# Fitting a minibinder to a Bdellovibrio OmpA-like protein

How can one small protein complement both a greasy surface and a highly charged one? The site on this OmpA-like domain-containing protein from Bdellovibrio combines a largely hydrophobic N-terminal helix with a helix rich in arginines and acidic residues. Covering nonpolar surface is generally favorable, but stripping water from a charge is costly unless a partner replaces it.

Target sequence: MHLSSALKIAASLTLVFALGACSSKSKKEDENVIGQRGNRGPDSALSGAAGDLRKSTKFSTLSQNIRFNVGSSELNASSRRALDEIASELKKTSNSYEKIRISGLTDPQGDADRNLRLSEARAMRVRDYLVSRGVSEDKLETIGKGAVARESLGTSSQMARDRRVDFEIVE

Starting binder, a helical protein of 83 residues: EKERIKKLEKEIKALEEKLRAKGIDPEEFAEKFFYLYYKIGLSAEAAIAAVLPDASNEDKQLLNDYAINLEVYNDLLRRAAKQ

The two are predicted to dock like this:
């Protein structure tokens, strides 16, 4: 009971809004080319992307690029662009997996409990973004892992790479 | 899940007591912060600065920790209700 006022305020302000104001979107410019059959050439490196998320090199490459600034759970523009493509991959291959686990991480600096909460928030931001792009929430789970398991702080570049989320396909 | 929720409640209460000791009303801060953060879309850093522009770096860190804990707590409650 002691926390309910602040929490009720936070819950009631969860954003909602998105004007896909496309009443003017009446042109179907690419419908004529939609009859374009997929060129699924057997030699194409895209066969994994078409059917099985585990074989998608696009997914594995893009999922390594979701990074954060110190103390922040905000997604930057490059992360949002990567997540747009990740969402497309997840939707195209939804029958090939049961769940995706989104794990948040921090660099080794700071208090362990604070890092746990920050890592949880990072995973939540990624999940919410993917849901906003049409990924089913039932296919996603989040976990905060806190700081990376490394004995030293590492270089500034290593710490920048620590501030991330990881994706795991859960069968 | 219940244990994680209980631990987080204690952490949030401890943070609120620290904020009150510094003369900061936690409920008033949370109301203003989450409006700016969710409705307006400011970053957490910008929202804290807008609500308390004269806060020290230590106080801004404490406020950021508080905001994150509230967000995580709400999400845990929602997930627990779905299970």
């Amino acid at each position: 009971m002691h926390l309910s006022s602040a929490l009720k305020i936070a819950a009631s302000l969860t954003l909602v809004f998105a004007l896909g104001a496309c009443s003017s979107k009446s042109k179907k410019e690419d419908e004529n080319v939609i009859g374009q059959r997929g060129n699924r050439g057997p030699d194409s490196a895209l066969s994994g992307a078409a059917g099985d998320l585990r074989k998608s090199t696009k997914f594995s490459t893009l999922s390594q690029n979701i990074r954060f600034n110190v103390g922040s759970s905000e997604l930057n523009a490059s992360s949002r662009r990567a997540l747009d493509e990740i969402a497309s991959e997840l939707k195209k291959t939804s029958n090939s997996y049961e769940k995706i686990r989104i794990s948040g991480l921090t660099d080794p600096q700071g208090d362990a409990d604070r890092n746990l909460r920050l890592s949880e928030a990072r995973a939540m931001r990624v999940r919410d973004y993917l849901v906003s792009r049409g990924v089913s929430e039932d296919k996603l789970e989040t976990i905060g892992k806190g700081a990376v398991a490394r004995e030293s702080l590492g270089t500034s570049s290593q710490m920048a790479r620590d501030r991330r989320v990881d994706f795991e396909i859960v069968e | 899940e219940k244990e994680r929720i209980k631990k987080l409640e204690k952490e949030i209460k401890a943070l609120e007591e620290k904020l009150r000791a510094k003369g900061i009303d936690p409920e008033e801060f949370a109301e203003k912060f989450f409006y700016l953060y969710y409705k307006i879309g400011l970053s957490a850093e910008a929202a804290i600065a807008a609500v308390l522009p004269d806060a020290s770096n230590e106080d801004k860190q404490l406020l950021n920790d508080y905001a994150i804990n509230l967000e995580v707590y709400n999400d845990l409650l929602r997930r627990a209700a779905k299970q």

Every structure and ranking here comes from a prediction, and none from a measurement of affinity. All edits are to the binder, and each mutant is built on and compared with the current lead, initially the starting design.

## Mutant 1

Valine in place of Phe34, aspartate in place of Tyr37 and isoleucine in place of Tyr73 together rank lower than the start. The original rings touch the target's Ala10, Arg125, and Leu3 and Leu7, respectively, with Tyr37 also hydrogen-bonding to Arg125. The mutant cannot be placed reliably. Lost aromatic surface may be responsible, but no edit can be singled out.

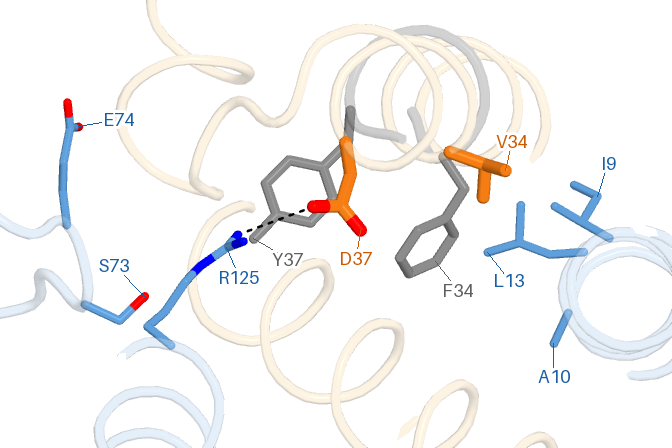
Valine at 34 and aspartate at 37 near target Ala10 and Arg125, with old side chains gray, new ones orange and target residues blue. In every panel, a dashed line is a polar contact in that particular model; only those that persist from model to model count as bonds in the text.

## Mutant 2

Glycine in place of Lys39, in helix 2, leaves the ranking essentially unchanged. Neither residue makes a persistent contact with the target, which probably explains the indifference. The starting design remains the lead.

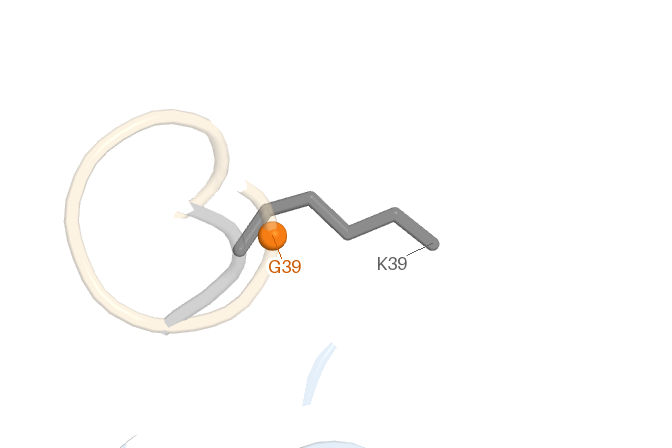
Glycine in place of Lys39, with no target residue near enough to draw.

## Mutant 3

Alanine in place of Asn74, in helix 4, is superior by the score and becomes the current lead. Asparagine only grazes the target's Leu7 and Ala11. Alanine nestles against Ala10 and Leu13, and its backbone hydrogen-bonds to Thr14. The binder also repositions, bringing its Ala30, Asn69 and Tyr73 against target Ile9, Arg117 and Ala10, respectively. A small, nonpolar side chain plausibly lets the hydrophobic target helix settle closer.

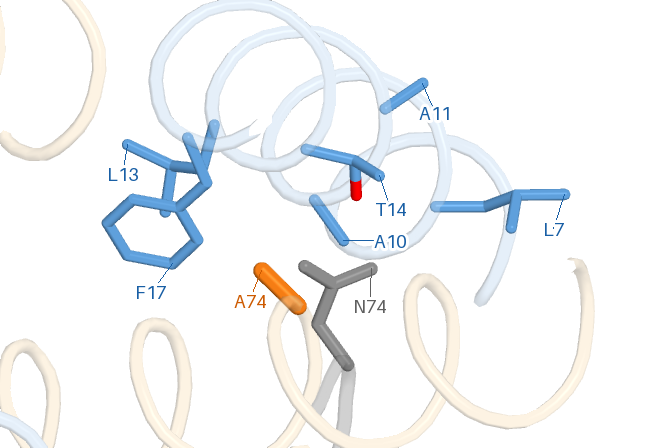
Alanine in place of Asn74, beside target Ala10, Leu13 and Thr14.

## Mutant 4

Arginine in place of Val72 ranks far lower. Valine rests against the target's Glu120 from helix 4, so a salt bridge might seem within reach, yet no dependable binding pose emerges. The likely difficulty is fitting a long, charged side chain into a snug space.

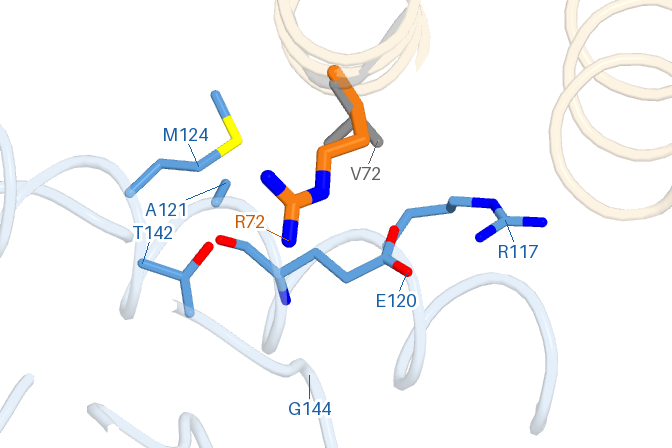
Arginine in place of Val72, overlaid on the lead's pose near target Glu120, Ala121 and Met124.

## Mutant 5

With leucine in place of Ala44, in helix 3, the design is inferior by the score. Both residues hydrogen-bond to the target's Glu74 through the backbone, so the larger side chain adds nothing there. Binder Tyr73 even gains contact with target Leu7. These contacts do not explain the decline.

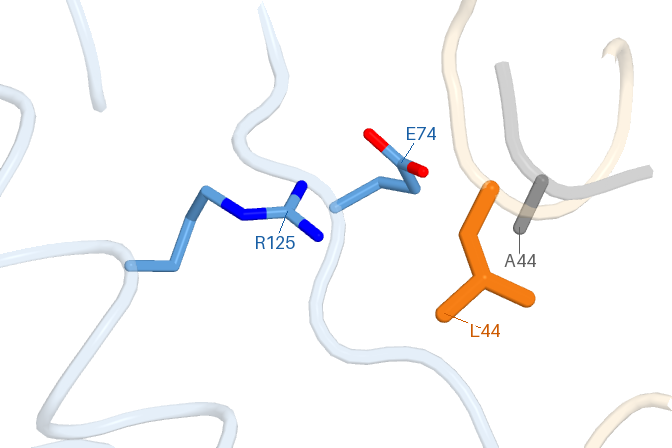
Leucine in place of Ala44, near target Glu74 and Arg125.

## Mutant 6

Tyrosine in place of Asn69 and phenylalanine in place of Glu71 rank higher together, and both are carried forward. Like the asparagine, Tyr69 touches the target's Arg117, but it also lies against Arg114 and hydrogen-bonds to its backbone. Phe71 trades a salt bridge with target Arg125 for packing against that residue and Met124. Arginine offers a hydrocarbon stem and a flat charged tip, both suitable partners for a ring.

Contacts along the target's N-terminal helix also rearrange, including a new hydrogen bond from binder Glu16 to Ser4. This mutant alone cannot apportion the credit.

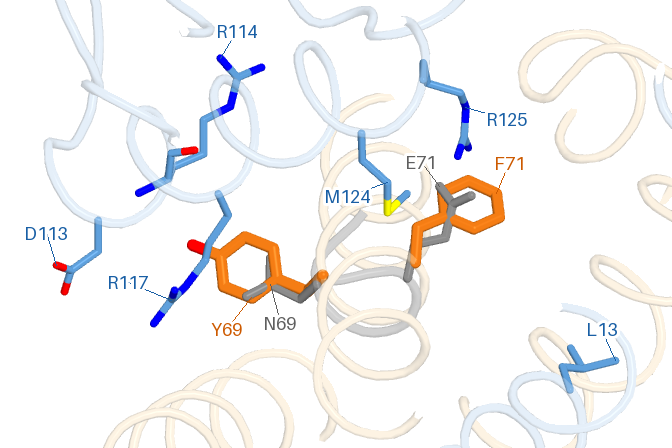
Tyrosine at 69 and phenylalanine at 71, with target Arg114, Arg117, Met124 and Arg125.

## Mutant 7

Aspartate in place of Asn64, in helix 4, drops the design far down the ranking. Asparagine hydrogen-bonds to the backbone of the target's Gly71, whereas aspartate forms a salt bridge with Arg114. The newly gained contacts with target Ser4, Ala6 and Leu7 disappear as older ones return. Aspartate lacks the amide's hydrogen-bond donor, so the edit may remove an anchor that the salt bridge cannot replace.

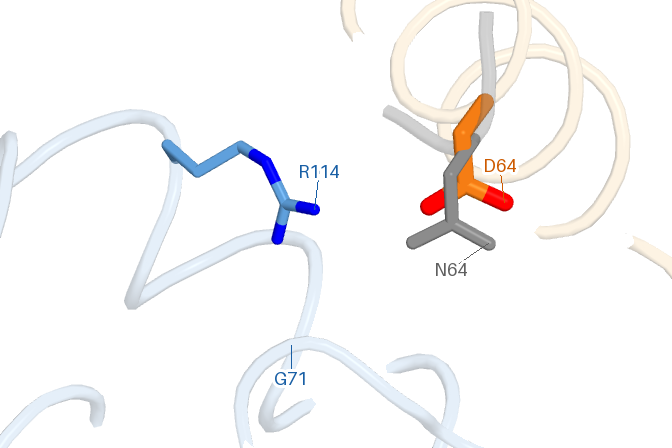
Aspartate in place of Asn64, with target Gly71 and Arg114.

## Mutant 8

Asparagine in place of Glu31, glutamine in place of Tyr69 and histidine in place of Val72 prove far inferior by the score. In the lead, Glu31 touches the target's Ile9, Tyr69 covers Arg114 and Arg117, and Val72 sits against Glu120 and Ala121. The mutant's placement is too uncertain to assign contacts. Crowding at 72 would echo mutant 4, although either other edit could contribute.

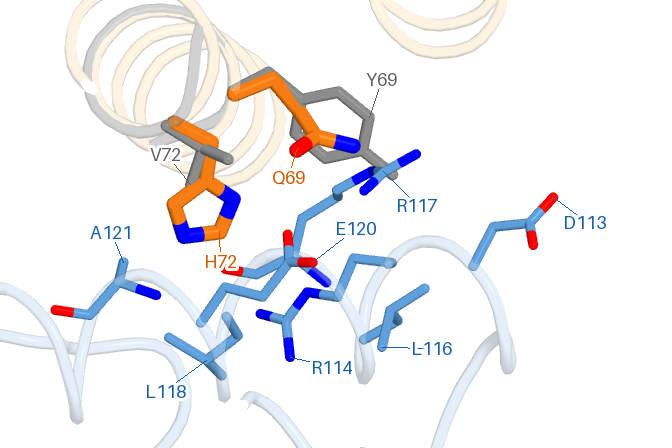
Histidine at 72 and glutamine at 69, overlaid on the lead's pose near target Arg114, Arg117 and Glu120.

## Mutant 9

The pairing of alanine in place of Val72 and histidine in place of Tyr73 ranks far lower. Valine had contacted the target's Glu120 and Ala121, and tyrosine its Leu7; now no trustworthy complex is predicted. Crowding cannot account for alanine, which may instead leave a gap, while histidine offers leucine a more polar partner. Their effects cannot be separated.

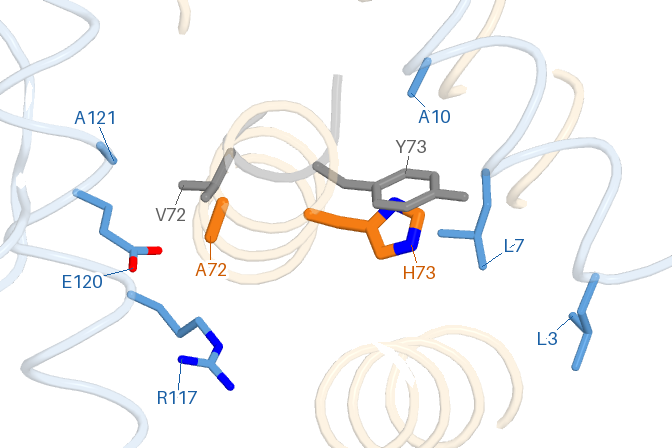
Alanine at 72 and histidine at 73, near target Leu7, Glu120 and Ala121.

## Mutant 10

Glutamate in place of Lys13, lysine in place of Glu31 and serine in place of Asp75 yield a higher-ranking design, the new lead. Lys13 had brushed the target's His2 and Glu31 had touched Ile9, but neither replacement holds a steady contact here. Ser75 stays against target Met124 while giving up the salt bridge to Arg127.

Binder Tyr38 gains a hydrogen bond to target Arg125, and Tyr37 and Leu76 reach Glu74 and Met124, respectively, although Tyr69 leaves Arg114. A small, neutral residue may suit the methionine better, but that edit is not isolated.

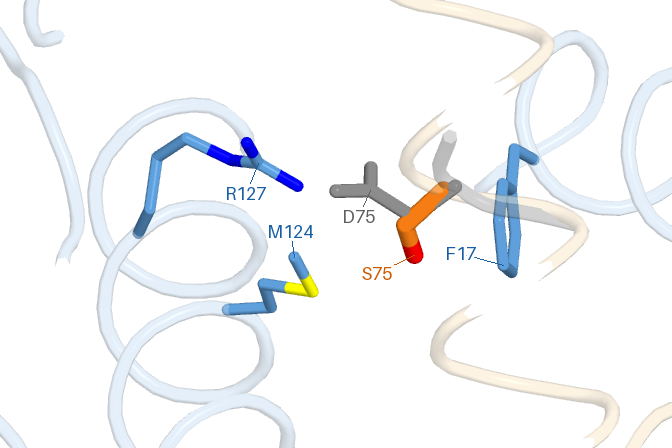
Serine in place of Asp75, with target Phe17, Met124 and Arg127.

## Mutant 11

Glutamate in place of Phe71, restoring the original residue, is far inferior by the score. The ring contacts the target's Phe17, Ala121, Met124 and Arg125, spanning both helices. Glutamate offers only the salt bridge to Arg125. Binder Tyr37 and Tyr38 also lose that arginine, and binder Arg78 loses target Asp128, though Tyr69 recovers Arg114. This single edit suggests that nonpolar coverage matters more here than charge pairing.

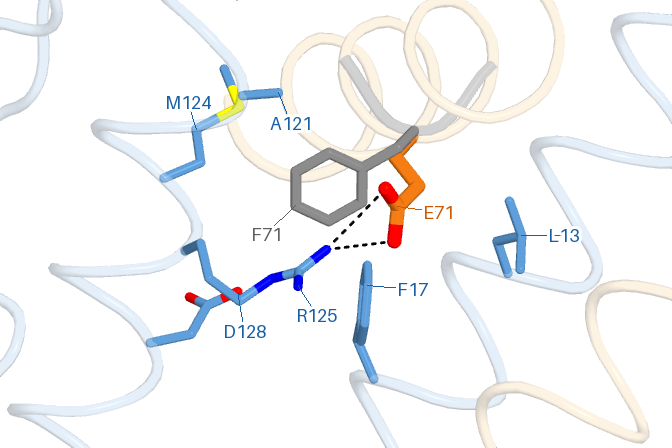
Glutamate in place of Phe71, among target Phe17, Ala121, Met124 and Arg125.

## Mutant 12

Aspartate in place of Glu1, glutamine in place of Tyr37 and tyrosine in place of Leu76 are jointly superior by the score, and all enter the current lead. Position 1 stays clear of the target. Gln37 hydrogen-bonds to target Glu74, where tyrosine had leaned on Glu74 and Arg125. Tyr76 keeps leucine's contact with target Met124 and adds a hydrogen bond to Glu120, which loses its salt bridge with binder Arg4. Either new hydrogen bond could contribute.

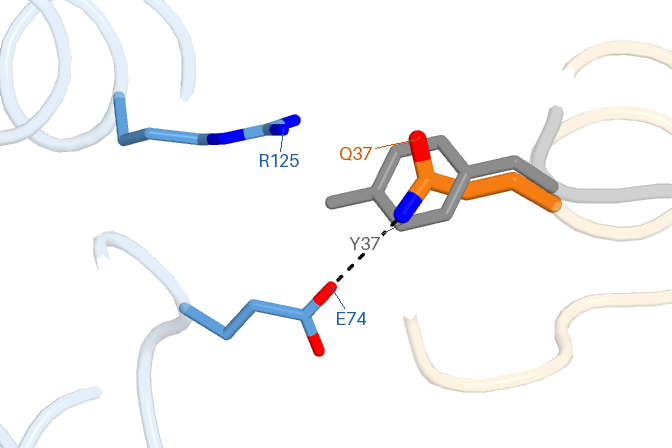
Glutamine in place of Tyr37, with target Glu74 and Arg125.

## Mutant 13

Leucine in place of Tyr38, in helix 2, ranks about level with the lead and is not kept. Tyrosine lies against the target's Phe17, while leucine only skims Leu13 and Val16. That aromatic contact therefore seems dispensable.

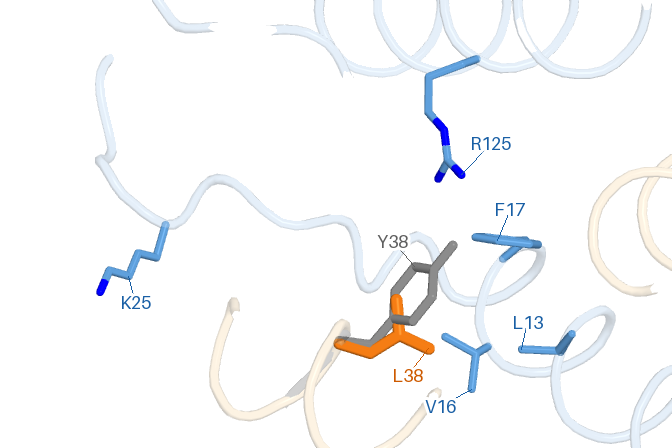
Leucine in place of Tyr38, near target Leu13, Val16 and Phe17.

## Mutant 14

Asparagine in place of Phe34, serine in place of Leu70 and arginine in place of Ser75 lower the ranking. Phe34 and Leu70 had covered the target's Leu13 and Ala6. Their polar replacements both meet Ile9, and Asn34 hydrogen-bonds to the backbone of Lys8. Arg75 retains target Met124, reaches Leu13 and forms a salt bridge with Asp128.

The binder moves, however, parting its Tyr38 from target Phe17 and its Tyr73 from Leu7 and Ala10. The new polar contacts apparently fail to repay the disturbed hydrophobic fit.

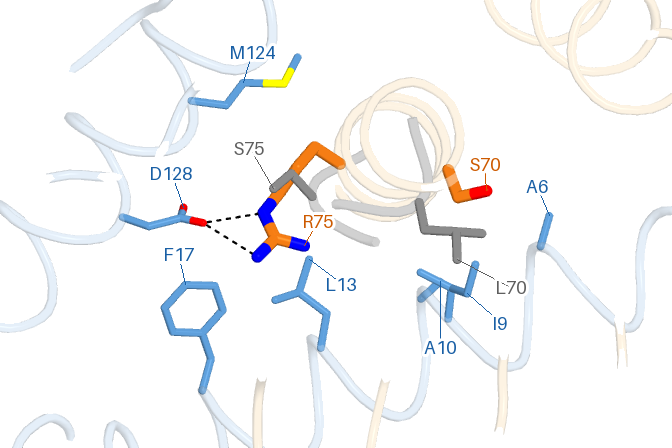
Arginine at 75 and serine at 70, with target Ala6, Ile9, Met124 and Asp128.

## Mutant 15

Tyrosine in place of Lys7, isoleucine in place of Phe71 and glutamate in place of Leu77 leave the design far inferior by the score. The lead uses these positions, in order, for a salt bridge to target Asp113, packing against Ala121, Met124 and Arg125, and contact with Ala11 and Thr14. No convincing pose remains. The lost charge pair, the lost ring or a carboxylate against the hydrophobic helix could each be responsible.

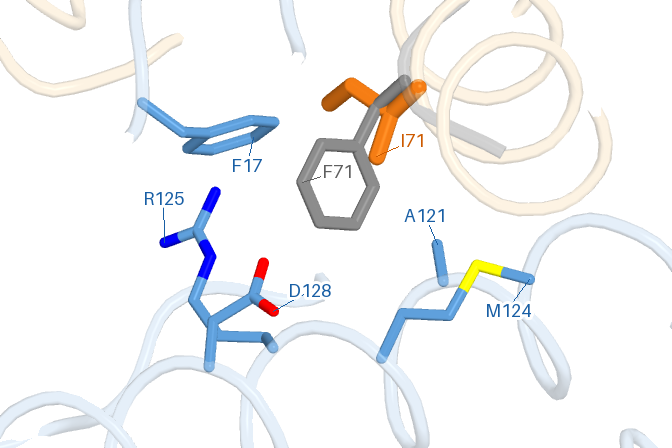
Isoleucine in place of Phe71, near target Ala121, Met124 and Arg125.

## Mutant 16

Tyrosine in place of Glu11, aspartate in place of Glu13 and arginine in place of Tyr69 rank far lower. Glu13 only brushes the target's N-terminal end, but Glu11 forms a salt bridge with its Arg117, and Tyr69 rests against the same residue. The mutant cannot be positioned with confidence. Removing that arginine's counter-charge while adding a positive neighbor is a plausible cause.

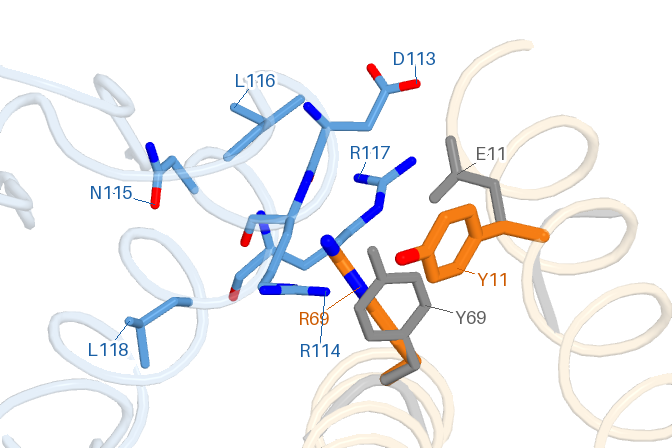
Arginine at 69 and tyrosine at 11, overlaid on the lead's pose near target Asp113, Arg114 and Arg117.

## What the predictions favor

Mutant 12, which also carries the edits of mutants 3, 6 and 10, is the best design overall. It ranks far above the start and has a confidently predicted interface.

Final sequence: DKERIKKLEKEIEALEEKLRAKGIDPEEFAKKFFYLQYKIGLSAEAAIAAVLPDASNEDKQLLNDYAIYLFVYASYLRRAAKQ

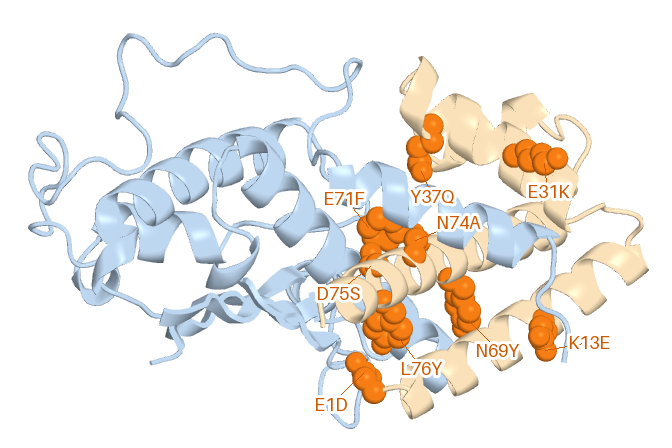
The final complex, with the target pale blue, the binder pale orange and side chains that differ from the start as orange spheres.

Binder helix 4 carries most of the modelled interface. Single edits give the clearest preferences: an aromatic ring at 71 over target Met124 and Arg125, a compact valine at 72 against Glu120 and Ala121, a small alanine at 74 facing Ala10, and a neutral amide at 64 for the backbone of Gly71.

Combined edits suggest, less firmly, keeping binder Phe34, Leu70, Tyr73 and Leu77 along the target's hydrophobic helix, Tyr69 against Arg117, and Ser75 and Tyr76 against Met124. Around that core, binder Lys7, Glu11 and Gln37 supply polar partners for target Asp113, Arg117 and Glu74, respectively.

The predictions disfavor leucine at 44, polar replacements along the hydrophobic helix and, most clearly, charges at 64, 71 or 72. On this target, a possible salt bridge appears a poor trade for close nonpolar packing or a well-placed backbone hydrogen bond.